The surface this nanobody covers is made largely of loops, with aromatic and other nonpolar side chains lying among several acidic ones. It belongs to a bacterial Fe/B12 periplasmic-binding domain-containing protein.

Target sequence: MRILSLAPTQTEILAALGAFDDLVGVSDNCDFPEAVKTLERFGPWAAPDLHRVRSARPDLVCTFGRHQQEVADLLRSHGITVYHSDPATITEALETFRDLAALTHRAAQGERLLGSLEGRLQAVHERAERIRRSKRPRVLRIMHWEPLITVGPGAFQHDVIETAGAENIAADGAAPYFACDPAELARRDPDLIFFCDPALLDRLPADPVWKTTRAVREGRLRVFDCGLTCRSGPRIVDMTEALQKAFLNPPPTP

Starting binder: EVKLVESGGGLVQPGGSLRLSCAASGSIFSLNEVGWYRQTPGKQRDLVADIFSNGRINYGDSVKGRFTISRDNTKNTVYLQMNSLKPEDTAVYYCYGNIHLVPGYWGQGTQVTVSS

The predicted pose of the binder on its target:
Amino acid sequence: MRILSLAPTQTEILAALGAFDDLVGVSDNCDFPEAVKTLERFGPWAAPDLHRVRSARPDLVCTFGRHQQEVADLLRSHGITVYHSDPATITEALETFRDLAALTHRAAQGERLLGSLEGRLQAVHERAERIRRSKRPRVLRIMHWEPLITVGPGAFQHDVIETAGAENIAADGAAPYFACDPAELARRDPDLIFFCDPALLDRLPADPVWKTTRAVREGRLRVFDCGLTCRSGPRIVDMTEALQKAFLNPPPTP
Amino acid sequence: EVKLVESGGGLVQPGGSLRLSCAASGSIFSLNEVGWYRQTPGKQRDLVADIFSNGRINYGDSVKGRFTISRDNTKNTVYLQMNSLKPEDTAVYYCYGNIHLVPGYWGQGTQVTVSS
């Protein structure tokens, strides 16, 4: 089978299913697992090289997210079979693993993967019940600082926050990803802030408004790899576990 | 909103060099990708060079070996060093960037003209 994966999420799923040898190419953004770096590149996630995609005559193209919907529609209009997903929850992400397992004839590998992830998620749910009984941490994810962009309902990262047992302070957002007023979010006084931009570790304590939040005063700022925070592949469970551990293991008090 | 502002374009003779700059109004460190595209009248935008958050760099086939992309996260700036310029490099050059899962941003473009 000849598969082109135009998105890092889909590449991670395919590799986890043991379908790596079916990959004839990936997007420029794909970097995990390490072996992916040896594969032919078909353009950036935001602007795939559609001429090269068509010329490769793939059996399946995998696309991801709201922005690649137009890519998926265009490739389909040229007779190419496309698997497109945009999961809003961890449950929906697991269904995409099942879908790709079926499409790639990896049902046994798929069942093993899902069984392992579901077992880990059951443990996450049990710890989350204990967290909710004591007091839900109030959490903010910063995707971008200027403008300040965060996540709300309809983004899988919102479901990661809630599944871990926390409250997303941006849960009133009208879109999965949206710009917001920094002063308004800081006034909500989050208990923990996480992001993948390490520059924010210095920027938030130096900011006159943000330095007064509980998260900053208590040193509950967490940097996670962008590959963990921005992908809904199998490592979404790793991200949920890592976030939950951040609630349970406070940093040293200064 | 993120604003991308290009500079450094202009008129140059064949064989000459130019350095384009793209200044971002926010941190480019967290951008999923940032780079340069170019467009001649009546044609689609073509990739010139891009650099990704994972460190990967790509060049368009026609510029490989002549152009170098780099970035300075402390200045929120991306550079395109263009050497050995040819008349076919004449185009409007656009800076482009995106944030993971968020729509991309385009600059207004800067004209590069290679002519004797």

All structures and all gains or losses in binding described here are computed, and none has been checked by experiment. Residues are numbered sequentially along each chain, not by an antibody scheme. Mutations are always in the binder, whose binding loops are CDR1, CDR2 and CDR3.

## Round 1

Ser27 in CDR1 hydrogen-bonds to the target's Asp197. What happens when S27T adds a methyl group beside its hydroxyl?

Result: Predicted affinity falls, and the starting design remains the running best. The mutant cannot be placed reliably on the target, so its contacts offer no explanation.

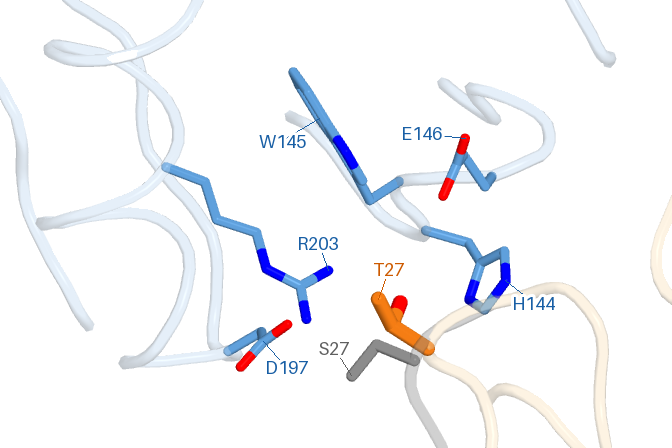
S27T near target His144, Glu146 and Asp197, with the old side chain in gray, the new one in orange and target residues in blue. Dashes in these pictures mark polar contacts in a single prediction; the text follows the consensus of the predictions, so the two can differ.

## Round 2

Glu33 in CDR1 rests against target Pro44. How does E33L, trading its charge for a nonpolar side chain, fare?

Result: It underperforms the starting design in silico. No dependable binding geometry emerges, so a need for glutamate's polar tip is only a guess.

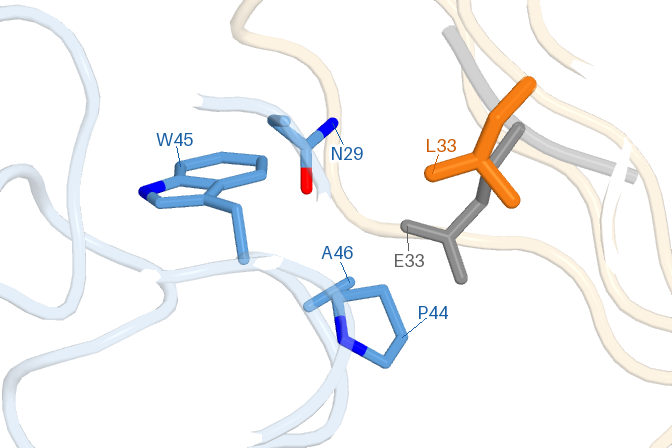
E33L beside target Asn29, Pro44, Trp45 and Ala46.

## Round 3

Phe52 in CDR2 lies against target Asp28, Asn29 and Pro44. What does F52L do by replacing the ring with a smaller, branched side chain?

Result: Predicted affinity rises, making this the running best. Leu52 still meets Asp28 and Asn29 but no longer reaches Pro44. This polar stretch of target loop may accommodate leucine more easily than a bulky ring.

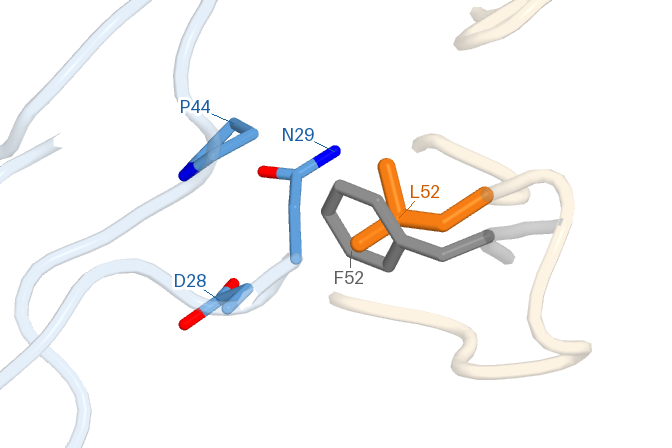
F52L with target Asp28, Asn29 and Pro44.

## Round 4

In the running best, Val102 of CDR3 contacts target Tyr177. What comes of lengthening it by a carbon with V102I?

Result: The mutation is expected to enhance affinity and is carried forward with F52L. Ile102 touches target Ile149 as well as Tyr177, suggesting that it fills this hydrophobic patch more fully.

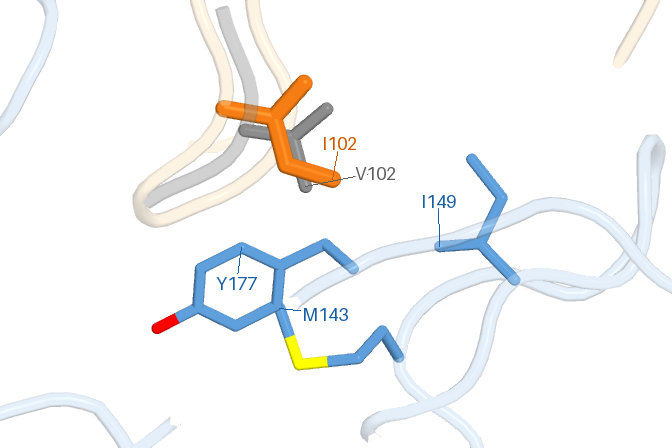
V102I among target Met143, Ile149 and Tyr177.

## Round 5

Pro103 in CDR3 only grazes target His67. How does the design respond when P103V removes proline's backbone constraint?

Result: It scores below the running best. Val103 finds no lasting partner. Binder His100 gains packing and a hydrogen bond to the backbone at target Met143 but leaves Cys226, binder Leu101 trades target Phe156 for Pro8, and binder Leu52 loses target Asp28. The losses may outweigh the gains.

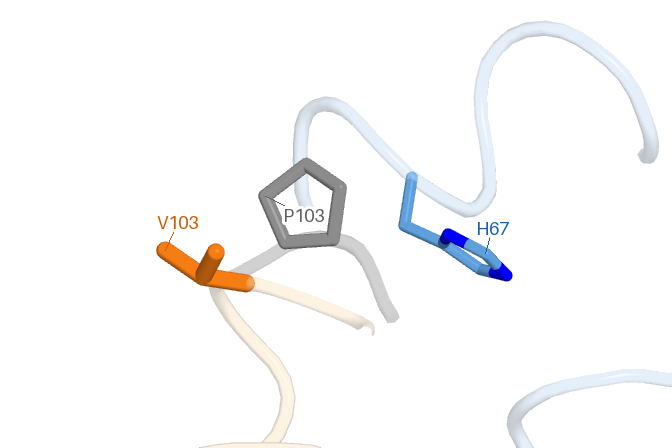
P103V next to target His67.

## Round 6

The binder's Glu33 now touches target Pro44 and Ala46. What is the effect of E33T, which puts a short, neutral polar residue there?

Result: Predicted affinity falls sharply. Thr33 keeps Pro44 but loses Ala46. Since leucine also fared worse here, glutamate's reach, its charge or both probably matter.

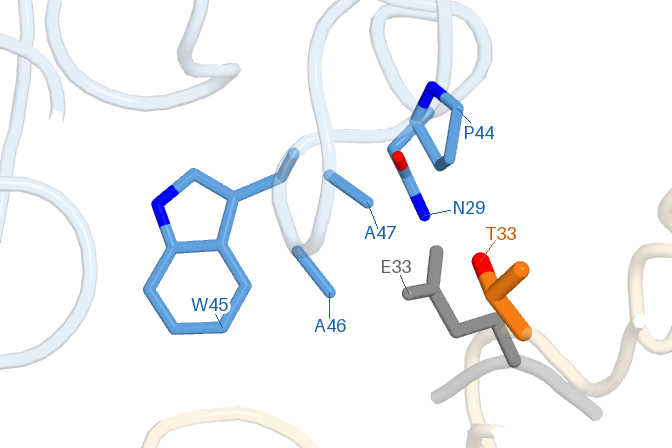
E33T near target Asn29, Pro44 and Ala46.

## Round 7

Asn98 in CDR3 sits against target Trp45, and binder Glu33 against target Pro44 and Ala46. What if E33T/N98D moves a negative charge from CDR1 to CDR3?

Result: The pair scores far below the running best. Thr33 hydrogen-bonds to target Asn29 and Asp98 to Trp45, but these bonds apparently cannot make up for removing the glutamate.

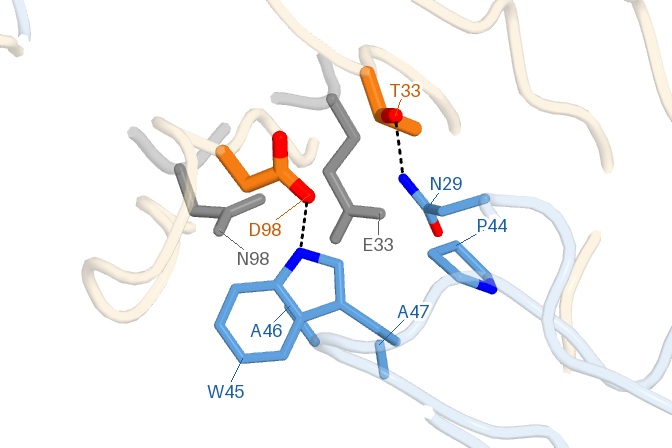
E33T/N98D with target Asn29, Pro44, Trp45 and Ala46.

## Round 8

Binder Ser27 brushes target His144, Glu146 and Asp197, while Leu101 of CDR3 nestles against target Phe156, Tyr177 and Cys230. How does enlarging both with S27L/L101F turn out?

Result: The design underperforms badly in silico, and its placement on the target is uncertain. Crowding at position 101 or loss of the hydroxyl at 27 could be responsible, but the effects cannot be separated.

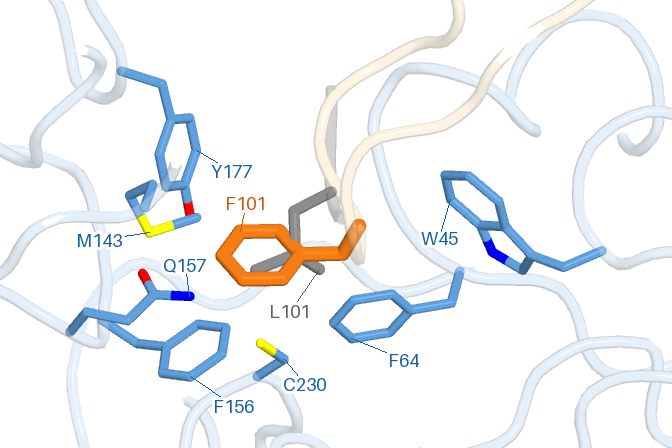
L101F among target residues including Phe156, Tyr177 and Cys230.

## Round 9

Binder Glu33 contacts target Pro44 and Ala46, and binder Pro103 skims target His67. What does the combination E33T/P103V bring?

Result: It is expected to reduce affinity, so the running best still carries just F52L/V102I. The binder shifts, bringing Val103 onto target Tyr177 and leaving Thr33 without a stable contact. Binder Gln44 meets target Leu50, and binder His100 engages target Met143. In CDR2, Leu52 leaves target Asp28 and Asn29, and Asp50 moves away from the like charge of Asp28. The new contacts may partly offset the cost of E33T.

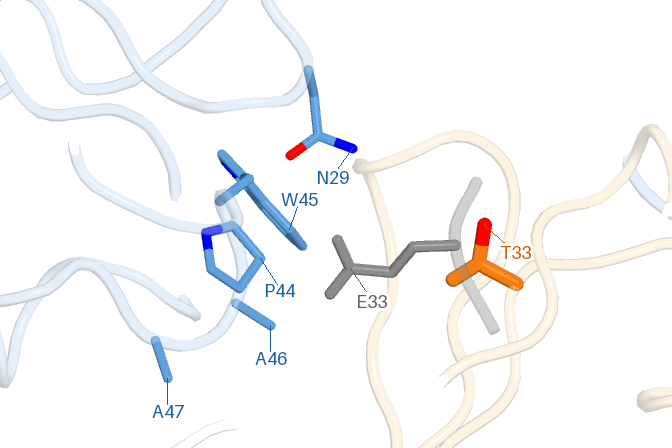
E33T with target Asn29 and the loop from Pro44 to Ala47.

## Round 10

Ile99 in CDR3 leans on target His144. What follows when I99N substitutes a polar amide?

Result: Predicted affinity falls steeply. The modelled complex is too uncertain to read, though losing nonpolar packing against the histidine ring is a plausible cause.

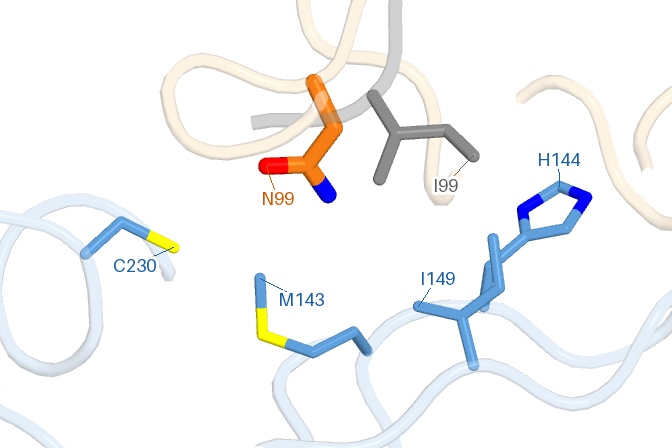
I99N near target Met143, His144, Ile149 and Cys230.

## Round 11

Binder Asn98 lies against target Trp45, and binder Pro103 lightly touches target His67. What happens when N98D/P103V changes both?

Result: The pair outperforms the running best in silico and is carried forward. Asp98 only grazes Trp45, while Val103 settles on target Tyr177 as the binder shifts. Framework Gln44 reaches target Leu50, and binder His100 packs against target Met143 and hydrogen-bonds to its backbone. Binder Leu52 leaves target Asp28 and Asn29, and binder Asp50 escapes a likely repulsion from Asp28.

P103V alone scored lower, so Asp98 appears to help alongside Val103, although N98D is never tested by itself. Its faint contact does not explain the benefit, and round 9 shows a similar shift without it.

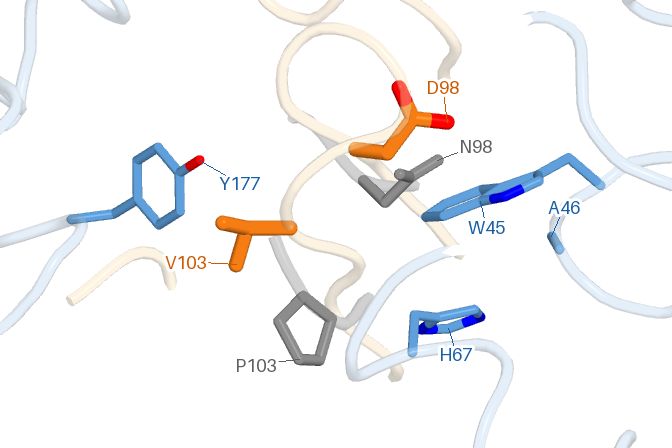
N98D/P103V with target Trp45, Ala46, His67 and Tyr177.

## Round 12

Ser30 in CDR1 hydrogen-bonds to target His144. How does S30F, with its large aromatic ring, compare?

Result: It scores below the running best. Phe30 makes no consistent contact, and binder Leu31 also loses His144. Binder Ser27 gains a hydrogen bond to the backbone of target Glu146, which seemingly does not compensate.

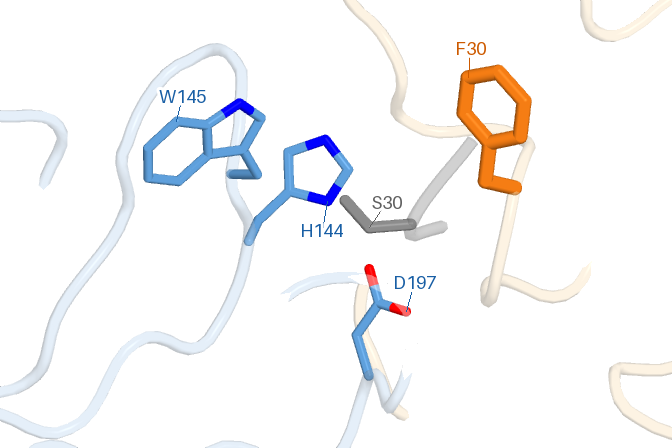
S30F beside target His144, Trp145 and Asp197.

## Round 13

Gly26 in CDR1 just reaches target Glu146. What does G26R do by placing a positive charge near this acidic residue?

Result: It is expected to reduce affinity greatly. Arg26 lies against target Pro147, with no salt bridge seen. Binder Leu31, His100 and Ile102 lose target His144, Cys226 and Phe156, respectively. Added bulk or lost glycine flexibility may disturb the seating of both CDR1 and CDR3.

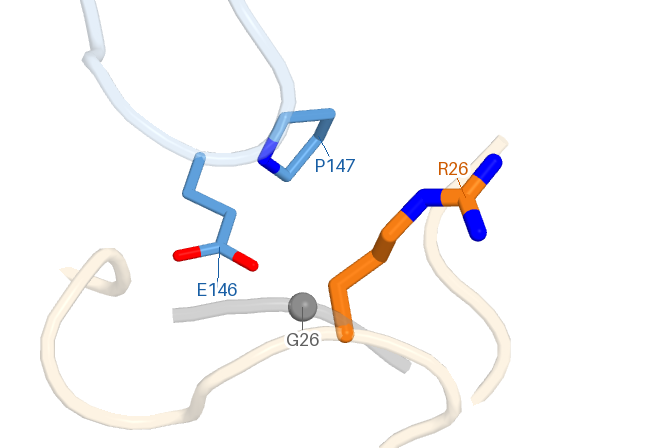
G26R with target Glu146 and Pro147.

## Round 14

Binder Leu101 now sits among target Pro8, Asn29 and Trp45. What happens when L101G removes its side chain?

Result: Predicted affinity falls by a wide margin, and no trustworthy bound arrangement is found. Glycine probably leaves a gap and loosens the loop.

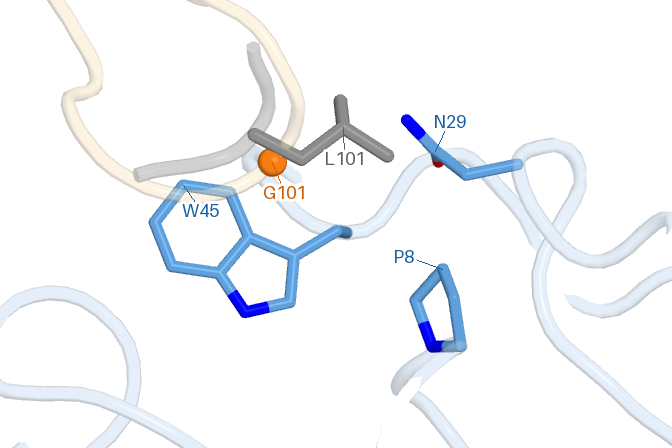
L101G with target Pro8, Asn29 and Trp45.

## Which design comes out ahead?

The overall best comes from round 11 and carries F52L/N98D/V102I/P103V. Its predicted affinity is far above that of the start, and its interface is modelled with moderate confidence.

Final binder: EVKLVESGGGLVQPGGSLRLSCAASGSIFSLNEVGWYRQTPGKQRDLVADILSNGRINYGDSVKGRFTISRDNTKNTVYLQMNSLKPEDTAVYYCYGDIHLIVGYWGQGTQVTVSS

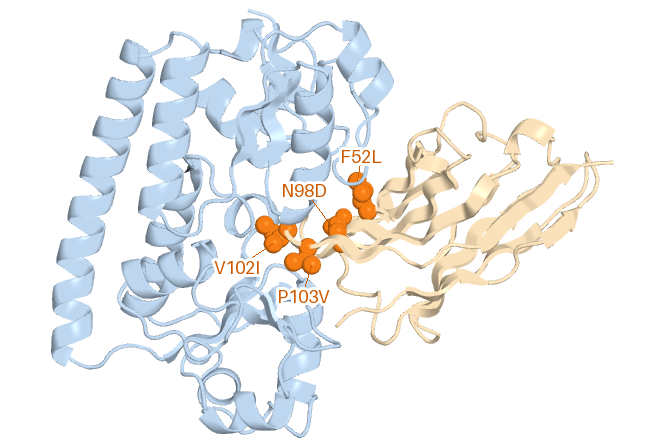
The final complex, with the target in pale blue, the binder in pale orange and the side chains that differ from the start as orange spheres.

## What does this target want from a binder?

The predictions favor a largely hydrophobic CDR3 at the heart of the interface. Binder Ile99 covers target Met143 and His144, Leu101 fits against target Pro8, Asn29 and Trp45, and Ile102 meets target Met143, Phe156, Tyr177 and Cys230. Binder His100, never mutated, bonds to the Met143 backbone. Val103 is favored only together with Asp98 among the combinations tried.

In CDR1, they favor tiny Gly26, small hydrogen-bonding serines at 27 and 30, and the long, acidic Glu33, which ends up bonded to target Asn29. Leucine is preferred to phenylalanine at binder position 52, though that comparison precedes the shift that draws it off the target. Framework Tyr37, Gln44 and Leu47 add contacts along the target stretch from Pro44 to Leu50.

The predictions argue against bulky residues at binder positions 26 and 30, threonine at 27, leucine or threonine at 33, asparagine at 99 and glycine at 101.